A binder at this site had to satisfy the exposed backbone of a β-strand, cover the nonpolar side chains beside it and accommodate a rim of mixed charge. The target was a gamma-butyrobetaine hydroxylase-like N-terminal domain-containing protein from Hyphomicrobiales, and the starting design was a 93-residue minibinder. All structures and changes in binding were computed, and none was confirmed by measurement.

Target sequence: MTAPKELRVSKDRKLLTVTFPGHQPFELPAELLRVASPSAEVQGHSPEQRVTVPGKRDVAILKIEPVGNYAVRITFDDFHDTGIFTWNYLHTLGHEKDARWNAYLAELDEKGLSRDR

Starting binder sequence: QEIFPANFGISGTVERRGDGKNAEGIYRFNQDVEAKRVEHRSAVKQYRAAKARKAAGTDPDAAREEYYTLMSIKDTERYLRKHDPSFKLEPLQ

This is the structural model for those sequences.
């Protein structure tokens, strides 16, 4: 996956905009990035171990650091910093944003969990 | 304090847009370096395939393709070594 042209974090730190060459920008909320983090703390070691992460409505991006030439590590203001977001994963999140978000909301409801702390 | 650390942009630029602590954080990749990285990866892939076909003896053009893809690798590596401080040589064996 080719690197983006630009990464942009909004003034309130709650939106990451990723622009790939020849594509319209993907706007990725920090909450989506946090709850869909590729970290083992969220994904586990198998699909059945995946965690539905609640209470992240107000999460913000604290820092973004390069990992080689293929990814970034994103630190959130809840100090989650173990997710390595590849360019391919960011691209996938961009295309699947609405489906993943709606699935996440359904999981919260099914489990009696909330976006709110 | 800063969304993108000063050393984030080895081959690109870190910008702030706005005043104070509430400015947008922006990182813009160097498109020429990124294009050369793509070209280099493609050349390495083609070189390895040509080398395998040459060894198999089934493609009379394989030696020529191996040579030209090796030259492309060397040319792109020369560029990347000069313009991308993070660049590391790809093993070809």

In the starting model, binder residues 25 to 29 paired with the target strand running from K5 to V9, while binder I3 and F4 lay against target V9 and I64. Each step made one or more substitutions in the parent sequence, meaning the best binder up to that point.

Step 1 changed E to L at position 39, a first-helix site with no persistent target contact. The predicted outcome was a large gain of affinity. L39 packed against target N69, binder S42 formed a hydrogen bond to the same residue, and binder Y68 reached target Y70. An uncharged side chain probably let the helix settle more closely against this target loop. The variant became the parent sequence.

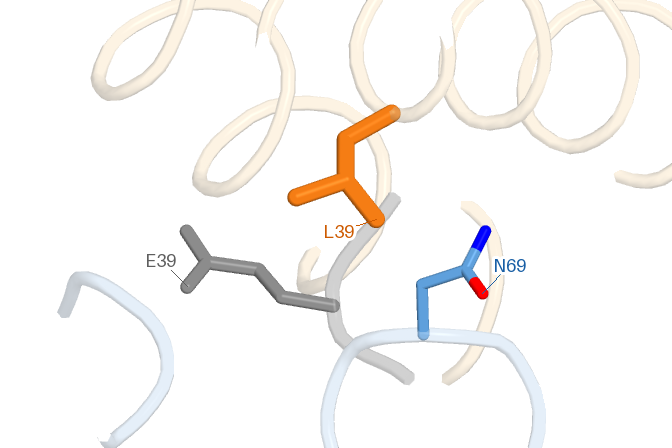
E to L at position 39 beside target N69, with the old binder overlaid on the new pose (old side chain gray, new one orange, target residues blue). Only one of the repeated predictions is pictured each time, with dashes for its possible hydrogen bonds; the text counts only contacts that most of the models share.

Step 2 changed K to R at position 21 and F to Y at position 29. Binder K21 had grazed target R13, and binder F29 had rested against target A3, P4, K5, L7 and W87. With these substitutions, the complex was expected to be much less stable, and neither was kept. Y29 preserved the ring's contacts, but R21 found no steady partner and binder A23 lost its backbone hydrogen bond to target R13. The cost may have come from the disturbed loop or from placing a hydroxyl in largely nonpolar surroundings.

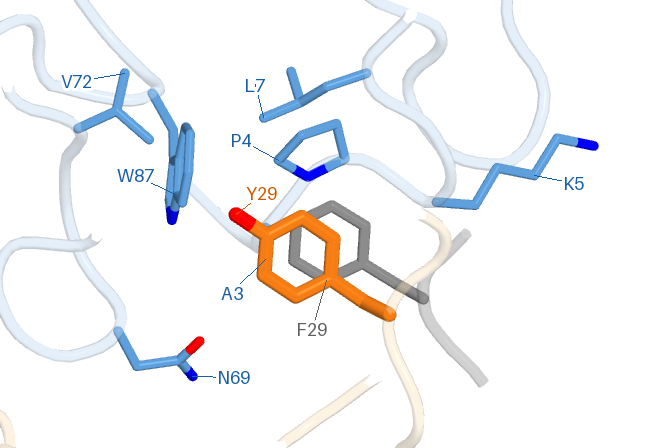
F to Y at position 29 among target A3, P4, K5, L7 and W87.

Step 3 changed S to R at position 42 and E to R at position 65. The serine had hydrogen-bonded to target N69, and the glutamate had touched target Y70. Modelled binding was far worse, so the parent sequence stood. Neither arginine engaged the target, and binder L39 and Y68 lost their packing. Long cationic side chains apparently fitted this helical face poorly, although either could have been responsible.

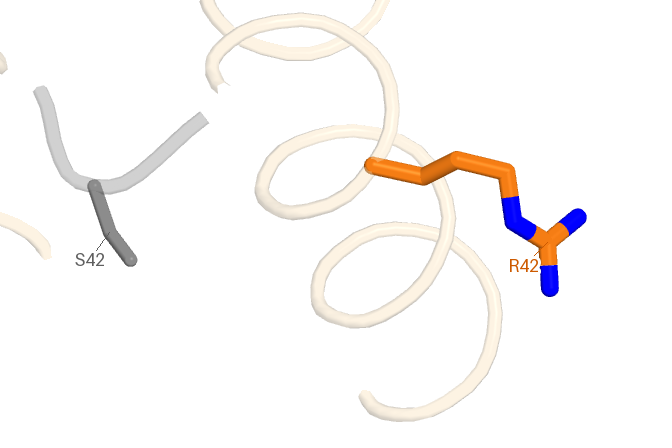
S to R at position 42, with the old binder overlaid on the new pose.

Step 4 changed I to Y at position 10 and Y to L at position 68. Binder I10, in a loop, had brushed target N69, while binder Y68, in the second helix, had covered target Y70 and T86. The variant was predicted to associate more readily and became the parent sequence. Y10 packed against target N69, and L68 retained the contact with target T86. Binder P5 also gained target K63 and E65, and binder Q46 bonded to the backbone of target P66. Redistributing bulk may have improved the overall seating, but the two contributions could not be separated.

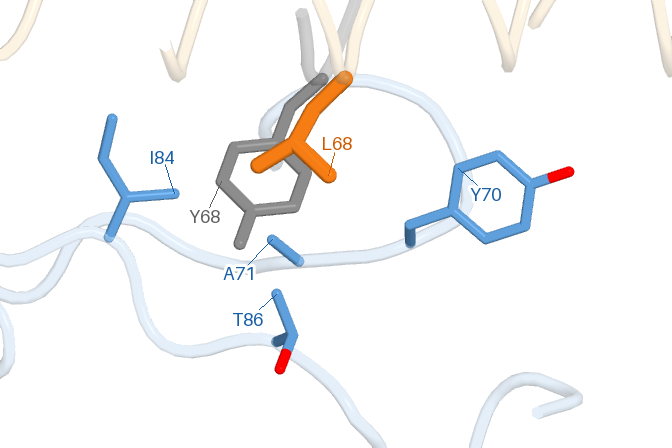
Y to L at position 68 near target Y70, A71, I84 and T86, with the old binder overlaid on the new pose.

Step 5 changed S to I at position 72, where the second-helix serine had nestled against target G68 and Y70 and hydrogen-bonded to target N69, including its backbone. The substitution greatly impaired computed binding and was discarded. I72 held no lasting contact, and binder P5 came away from the target. This close approach probably required a small polar residue, since isoleucine adds branched bulk and offers no hydroxyl.

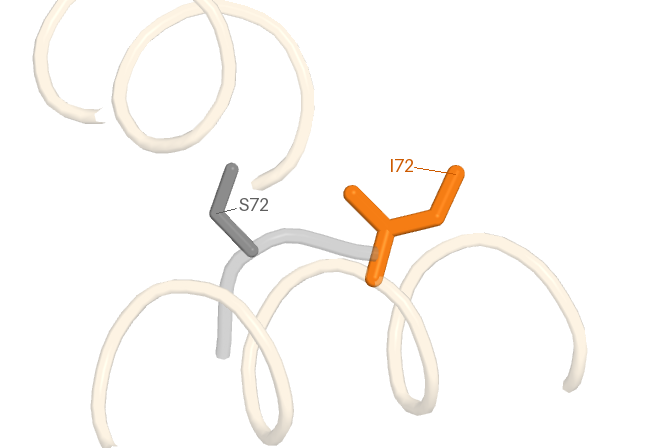
S to I at position 72, with the old binder overlaid on the new pose.

Step 6 changed S to L at position 11, a loop site without a steady partner, and G to V at position 25, whose backbone had paired with target V9. The resulting binder was predicted to grip less firmly and was set aside. L11 remained off the target and V25 kept the pairing, but binder Q46 lost its hydrogen bonds to the backbone of target P66 and G68. Contacts at the substituted sites did not explain the decline.

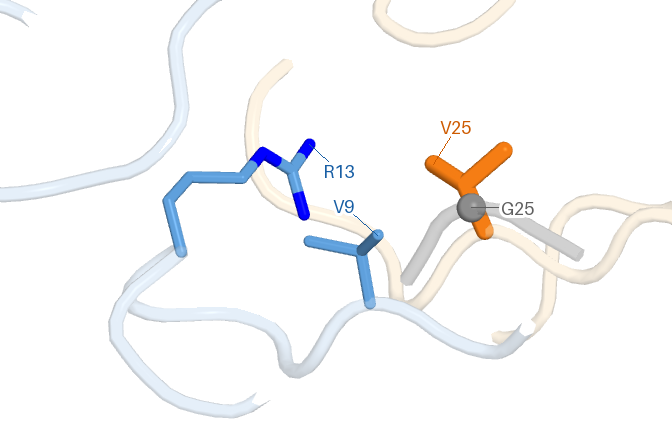
G to V at position 25 beside target V9 and R13.

Step 7 again changed G to V at position 25, opposite target V9, now with A to S at position 43, where alanine had skimmed target G68. The prediction was a gain of affinity, and both substitutions entered the parent sequence. Contacts at both sites were unchanged. Elsewhere, binder I3 gained target L62, and binder S72 exchanged a hydrogen bond to target N69 for packing. The contrast with step 6 suggested that the accompanying substitution mattered, leaving the effect of valine alone unknown.

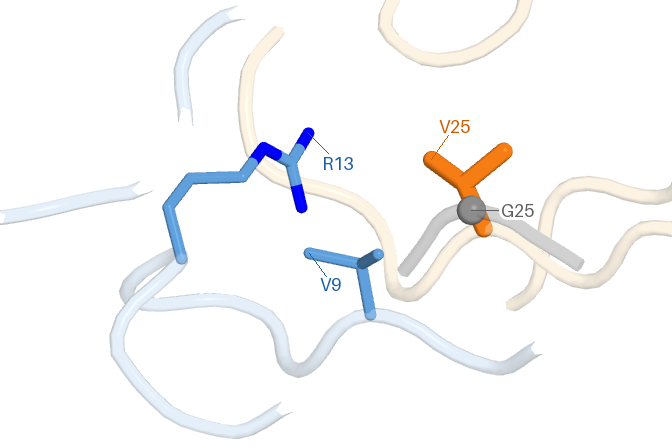
G to V at position 25, with target V9 and R13.

Step 8 changed L to K at position 68 and D to T at position 75. The leucine had leaned on target T86, and the aspartate had lightly touched target N69 and Y70. With this pair, the modelled complex was much less stable, and the parent sequence was retained. Neither new residue held a contact, the binder shifted, and its I3 left target V9, R13 and L62. A charge at a packing position was a plausible cause, though it was not tested alone.

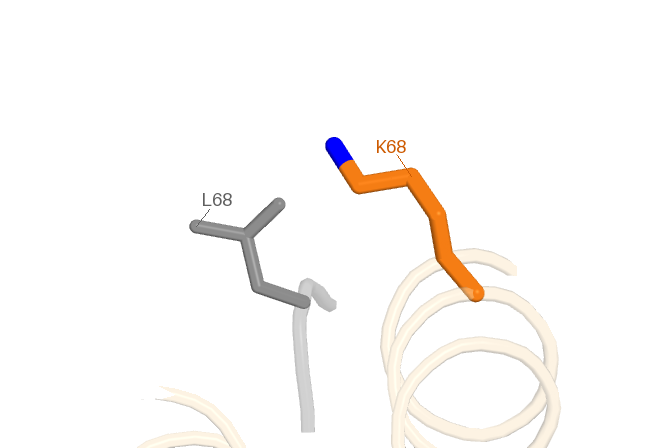
L to K at position 68, with the old binder overlaid on the new pose.

Step 9 changed F to L at position 4 and E to R at position 65. The phenylalanine had covered target L7, V9 and I64, while the glutamate by then formed a salt bridge with target R73 and touched target I84. Predicted binding was far worse, and the pair was dropped. L4 reached only target V9 and K63, R65 merely grazed target Y70, and binder I3 lost its backbone pairing with target I64. Reduced nonpolar coverage and charge reversal near target R73 could each have contributed.

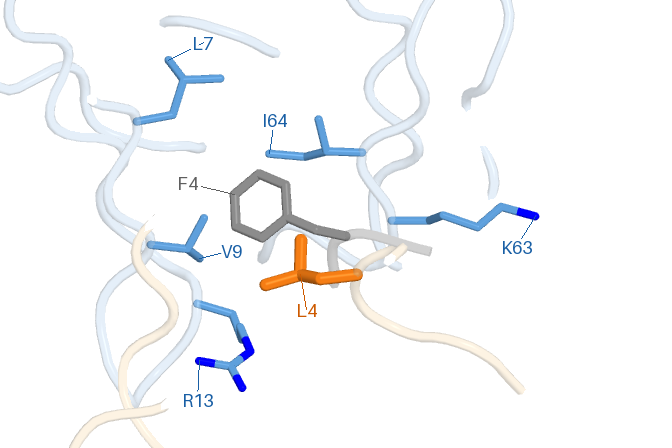
F to L at position 4 among target L7, V9, R13, K63 and I64.

Step 10 changed R to E at position 17 and Q to W at position 46. The arginine had sat near the like charge of target R8, and the glutamine had bonded to the backbone of target P66 and G68. The variant was expected to associate much less readily and was not kept. E17 formed a salt bridge with target R8, but W46 had no stable contact and the binder moved, loosening the packing of its I3. Loss of the glutamine's hydrogen bonds probably outweighed any benefit of the new charge pair.

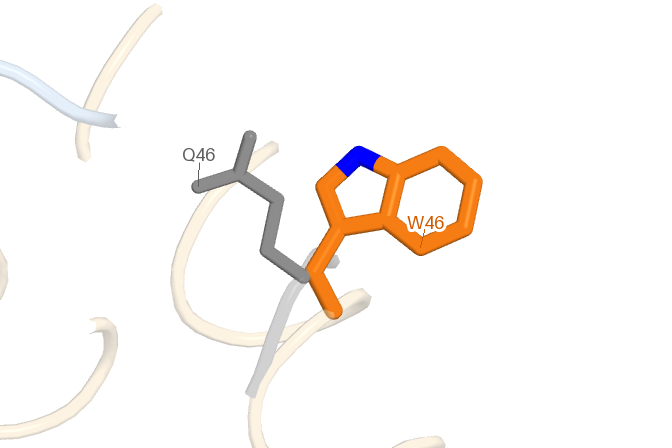
Q to W at position 46, with the old binder overlaid on the new pose.

Step 11 changed R to Y at position 53, a first-helix site close to the like charge of target R73. The substitution severely impaired predicted binding and was rejected. The variant could not be placed reliably on the target, so no contacts were available to explain the result. The arginine may have supported the binder's own structure despite the apparent repulsion.

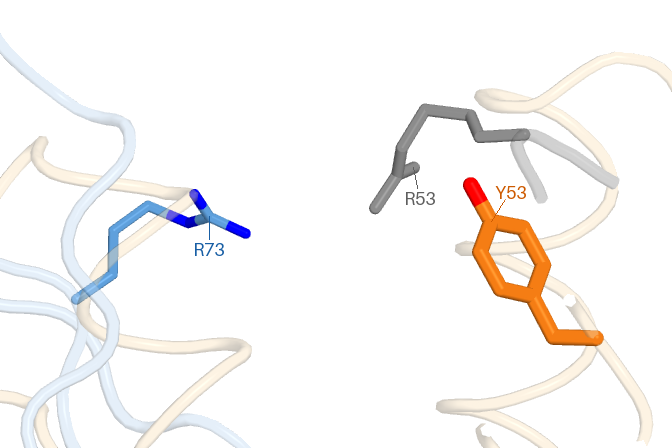
R to Y at position 53 near target R73, with the variant overlaid on the parent's pose.

Step 12 changed Q to S at position 46 and R to F at position 64. The glutamine had bonded to target P66 and G68, and the arginine had only brushed target I84 and T86. This binder was computed to grip far less firmly, leaving the parent sequence in place. No dependable bound arrangement emerged. Serine may have been too short to reach the target backbone, although an effect of the phenylalanine could not be excluded.

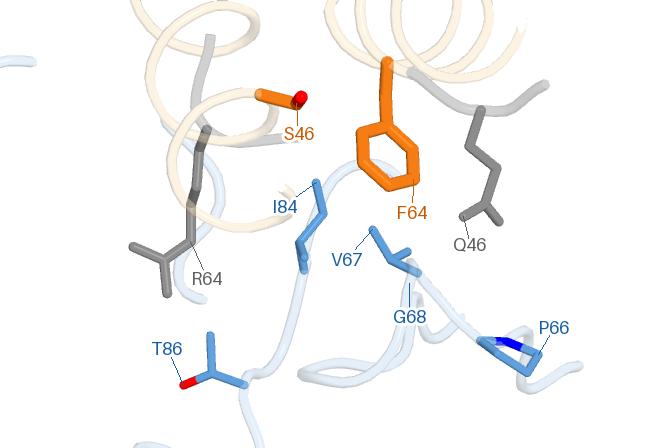
Q to S at position 46 and R to F at position 64, overlaid on the parent's pose near target P66, V67, G68, I84 and T86.

Step 13 changed R to D at position 28 and R to E at position 53. Binder R28 had formed a salt bridge with target E6 while lying near target R8, and binder R53 had neighbored target R73. A large loss of affinity was predicted, and neither substitution was carried forward. The binding geometry was again uncertain. Aspartate could have repelled target E6, and step 11 had already suggested that R53 was hard to replace.

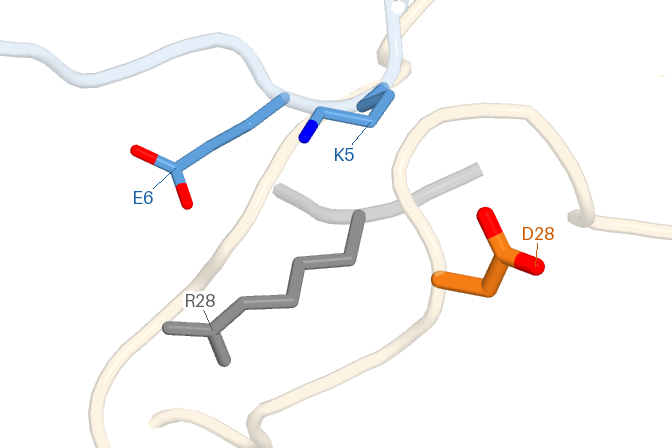
R to D at position 28 near target K5 and E6, with the variant overlaid on the parent's pose.

Step 14 changed Y to T at position 10 and E to Y at position 24. Binder Y10 no longer had a steady contact, whereas binder E24 packed against target R8 and formed a salt bridge with it. With these substitutions, the complex was expected to be less stable, so the parent sequence stood. T10 stayed off the target, and Y24 lay against target R8 and S10. That packing and new backbone hydrogen bonds to target K11 and R13 perhaps failed to compensate for the salt bridge.

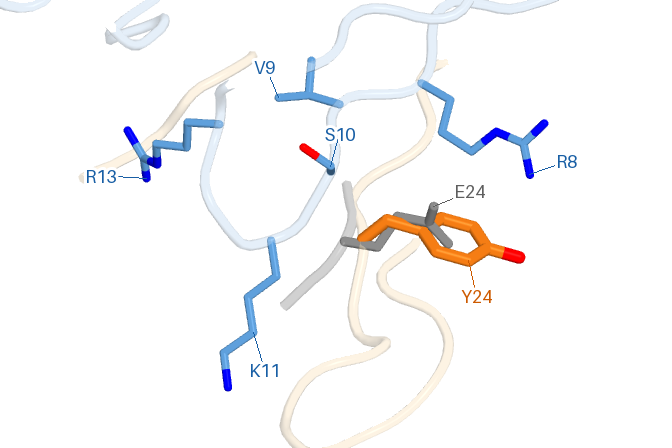
E to Y at position 24 beside target R8, V9, S10, K11 and R13.

Step 15 changed N to Q at position 22 and D to A at position 61. The asparagine had skimmed target K11 and R13, while the aspartate had touched target S39 and A40 and bonded to the latter's backbone. Modelled binding was worse, and the pair was discarded. Q22 grazed target K11, A61 lay against target T82 and I84, and binder P60 lost target A40. The likelier cause was removal of the carboxylate, which is well suited to accepting a backbone hydrogen bond.

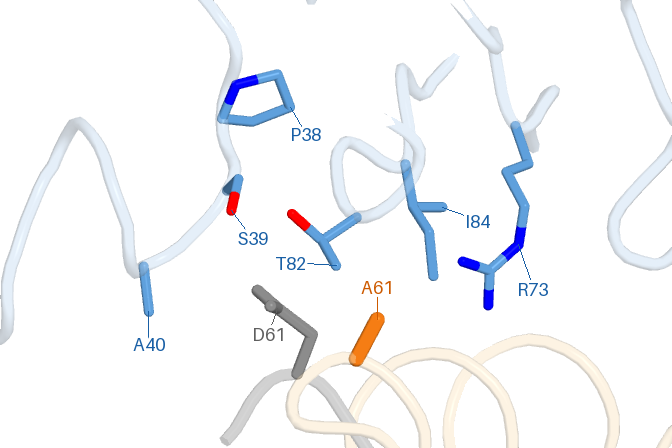
D to A at position 61 among target P38, S39, A40, R73, T82 and I84.

Step 16 changed I to E at position 3, where isoleucine had packed against target V9, R13, L62 and I64 and paired with the backbone of target I64. The resulting binder was predicted to hold the target less firmly and was not adopted. E3 traded those contacts for a salt bridge with target K63, and binder F4 lost target L7 and I64. The charged side chain probably turned away from the nonpolar patch and disturbed its neighbor.

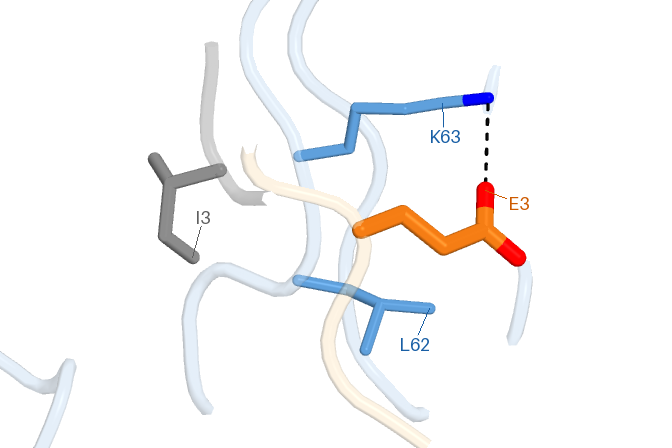
I to E at position 3 near target L62 and K63, with the old binder overlaid on the new pose.

The best design was the product of step 7. It carried I to Y at position 10, G to V at position 25, E to L at position 39, A to S at position 43 and Y to L at position 68. Its interface was modelled with confidence, and its predicted binding was far better than that of the starting design.

Final binder sequence: QEIFPANFGYSGTVERRGDGKNAEVIYRFNQDVEAKRVLHRSSVKQYRAAKARKAAGTDPDAAREEYLTLMSIKDTERYLRKHDPSFKLEPLQ

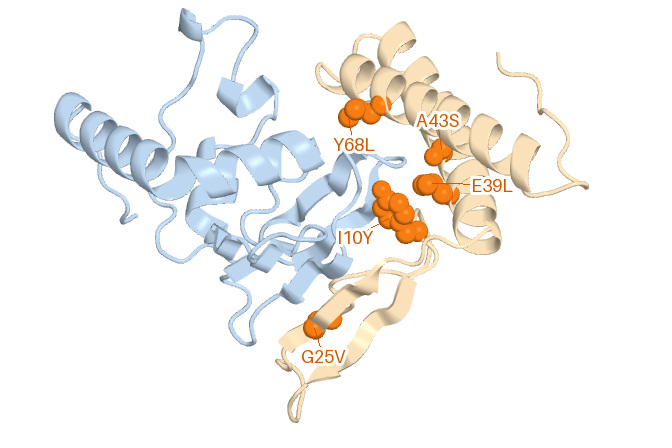
The final complex, with the target pale blue, the binder pale orange and side chains that differ from the start as orange spheres.

Overall, the predictions favored a binder that paired its residues 25 to 29 with the target strand and covered the adjoining nonpolar surface with its I3, F4 and F29. Along the target segment from P66 to Y70, they favored leucine at binder position 39, the only gain traced to a single substitution, together with a small hydroxyl-bearing residue at 72 and a glutamine reaching the backbone from 46. Paired substitutions gave less direct support for that glutamine, for both phenylalanines, for leucine at 68 and aspartate at 61, and for the salt bridges from binder E24, R28 and E65 to target R8, E6 and R73, respectively. The predictions argued against a negative charge at position 3, branched bulk at 72 and replacement of binder R53, and they disfavored variants with cationic residues at 42, 65 or 68. A new salt bridge did not rescue predicted binding when nonpolar packing and hydrogen bonds to the target backbone were lost alongside it.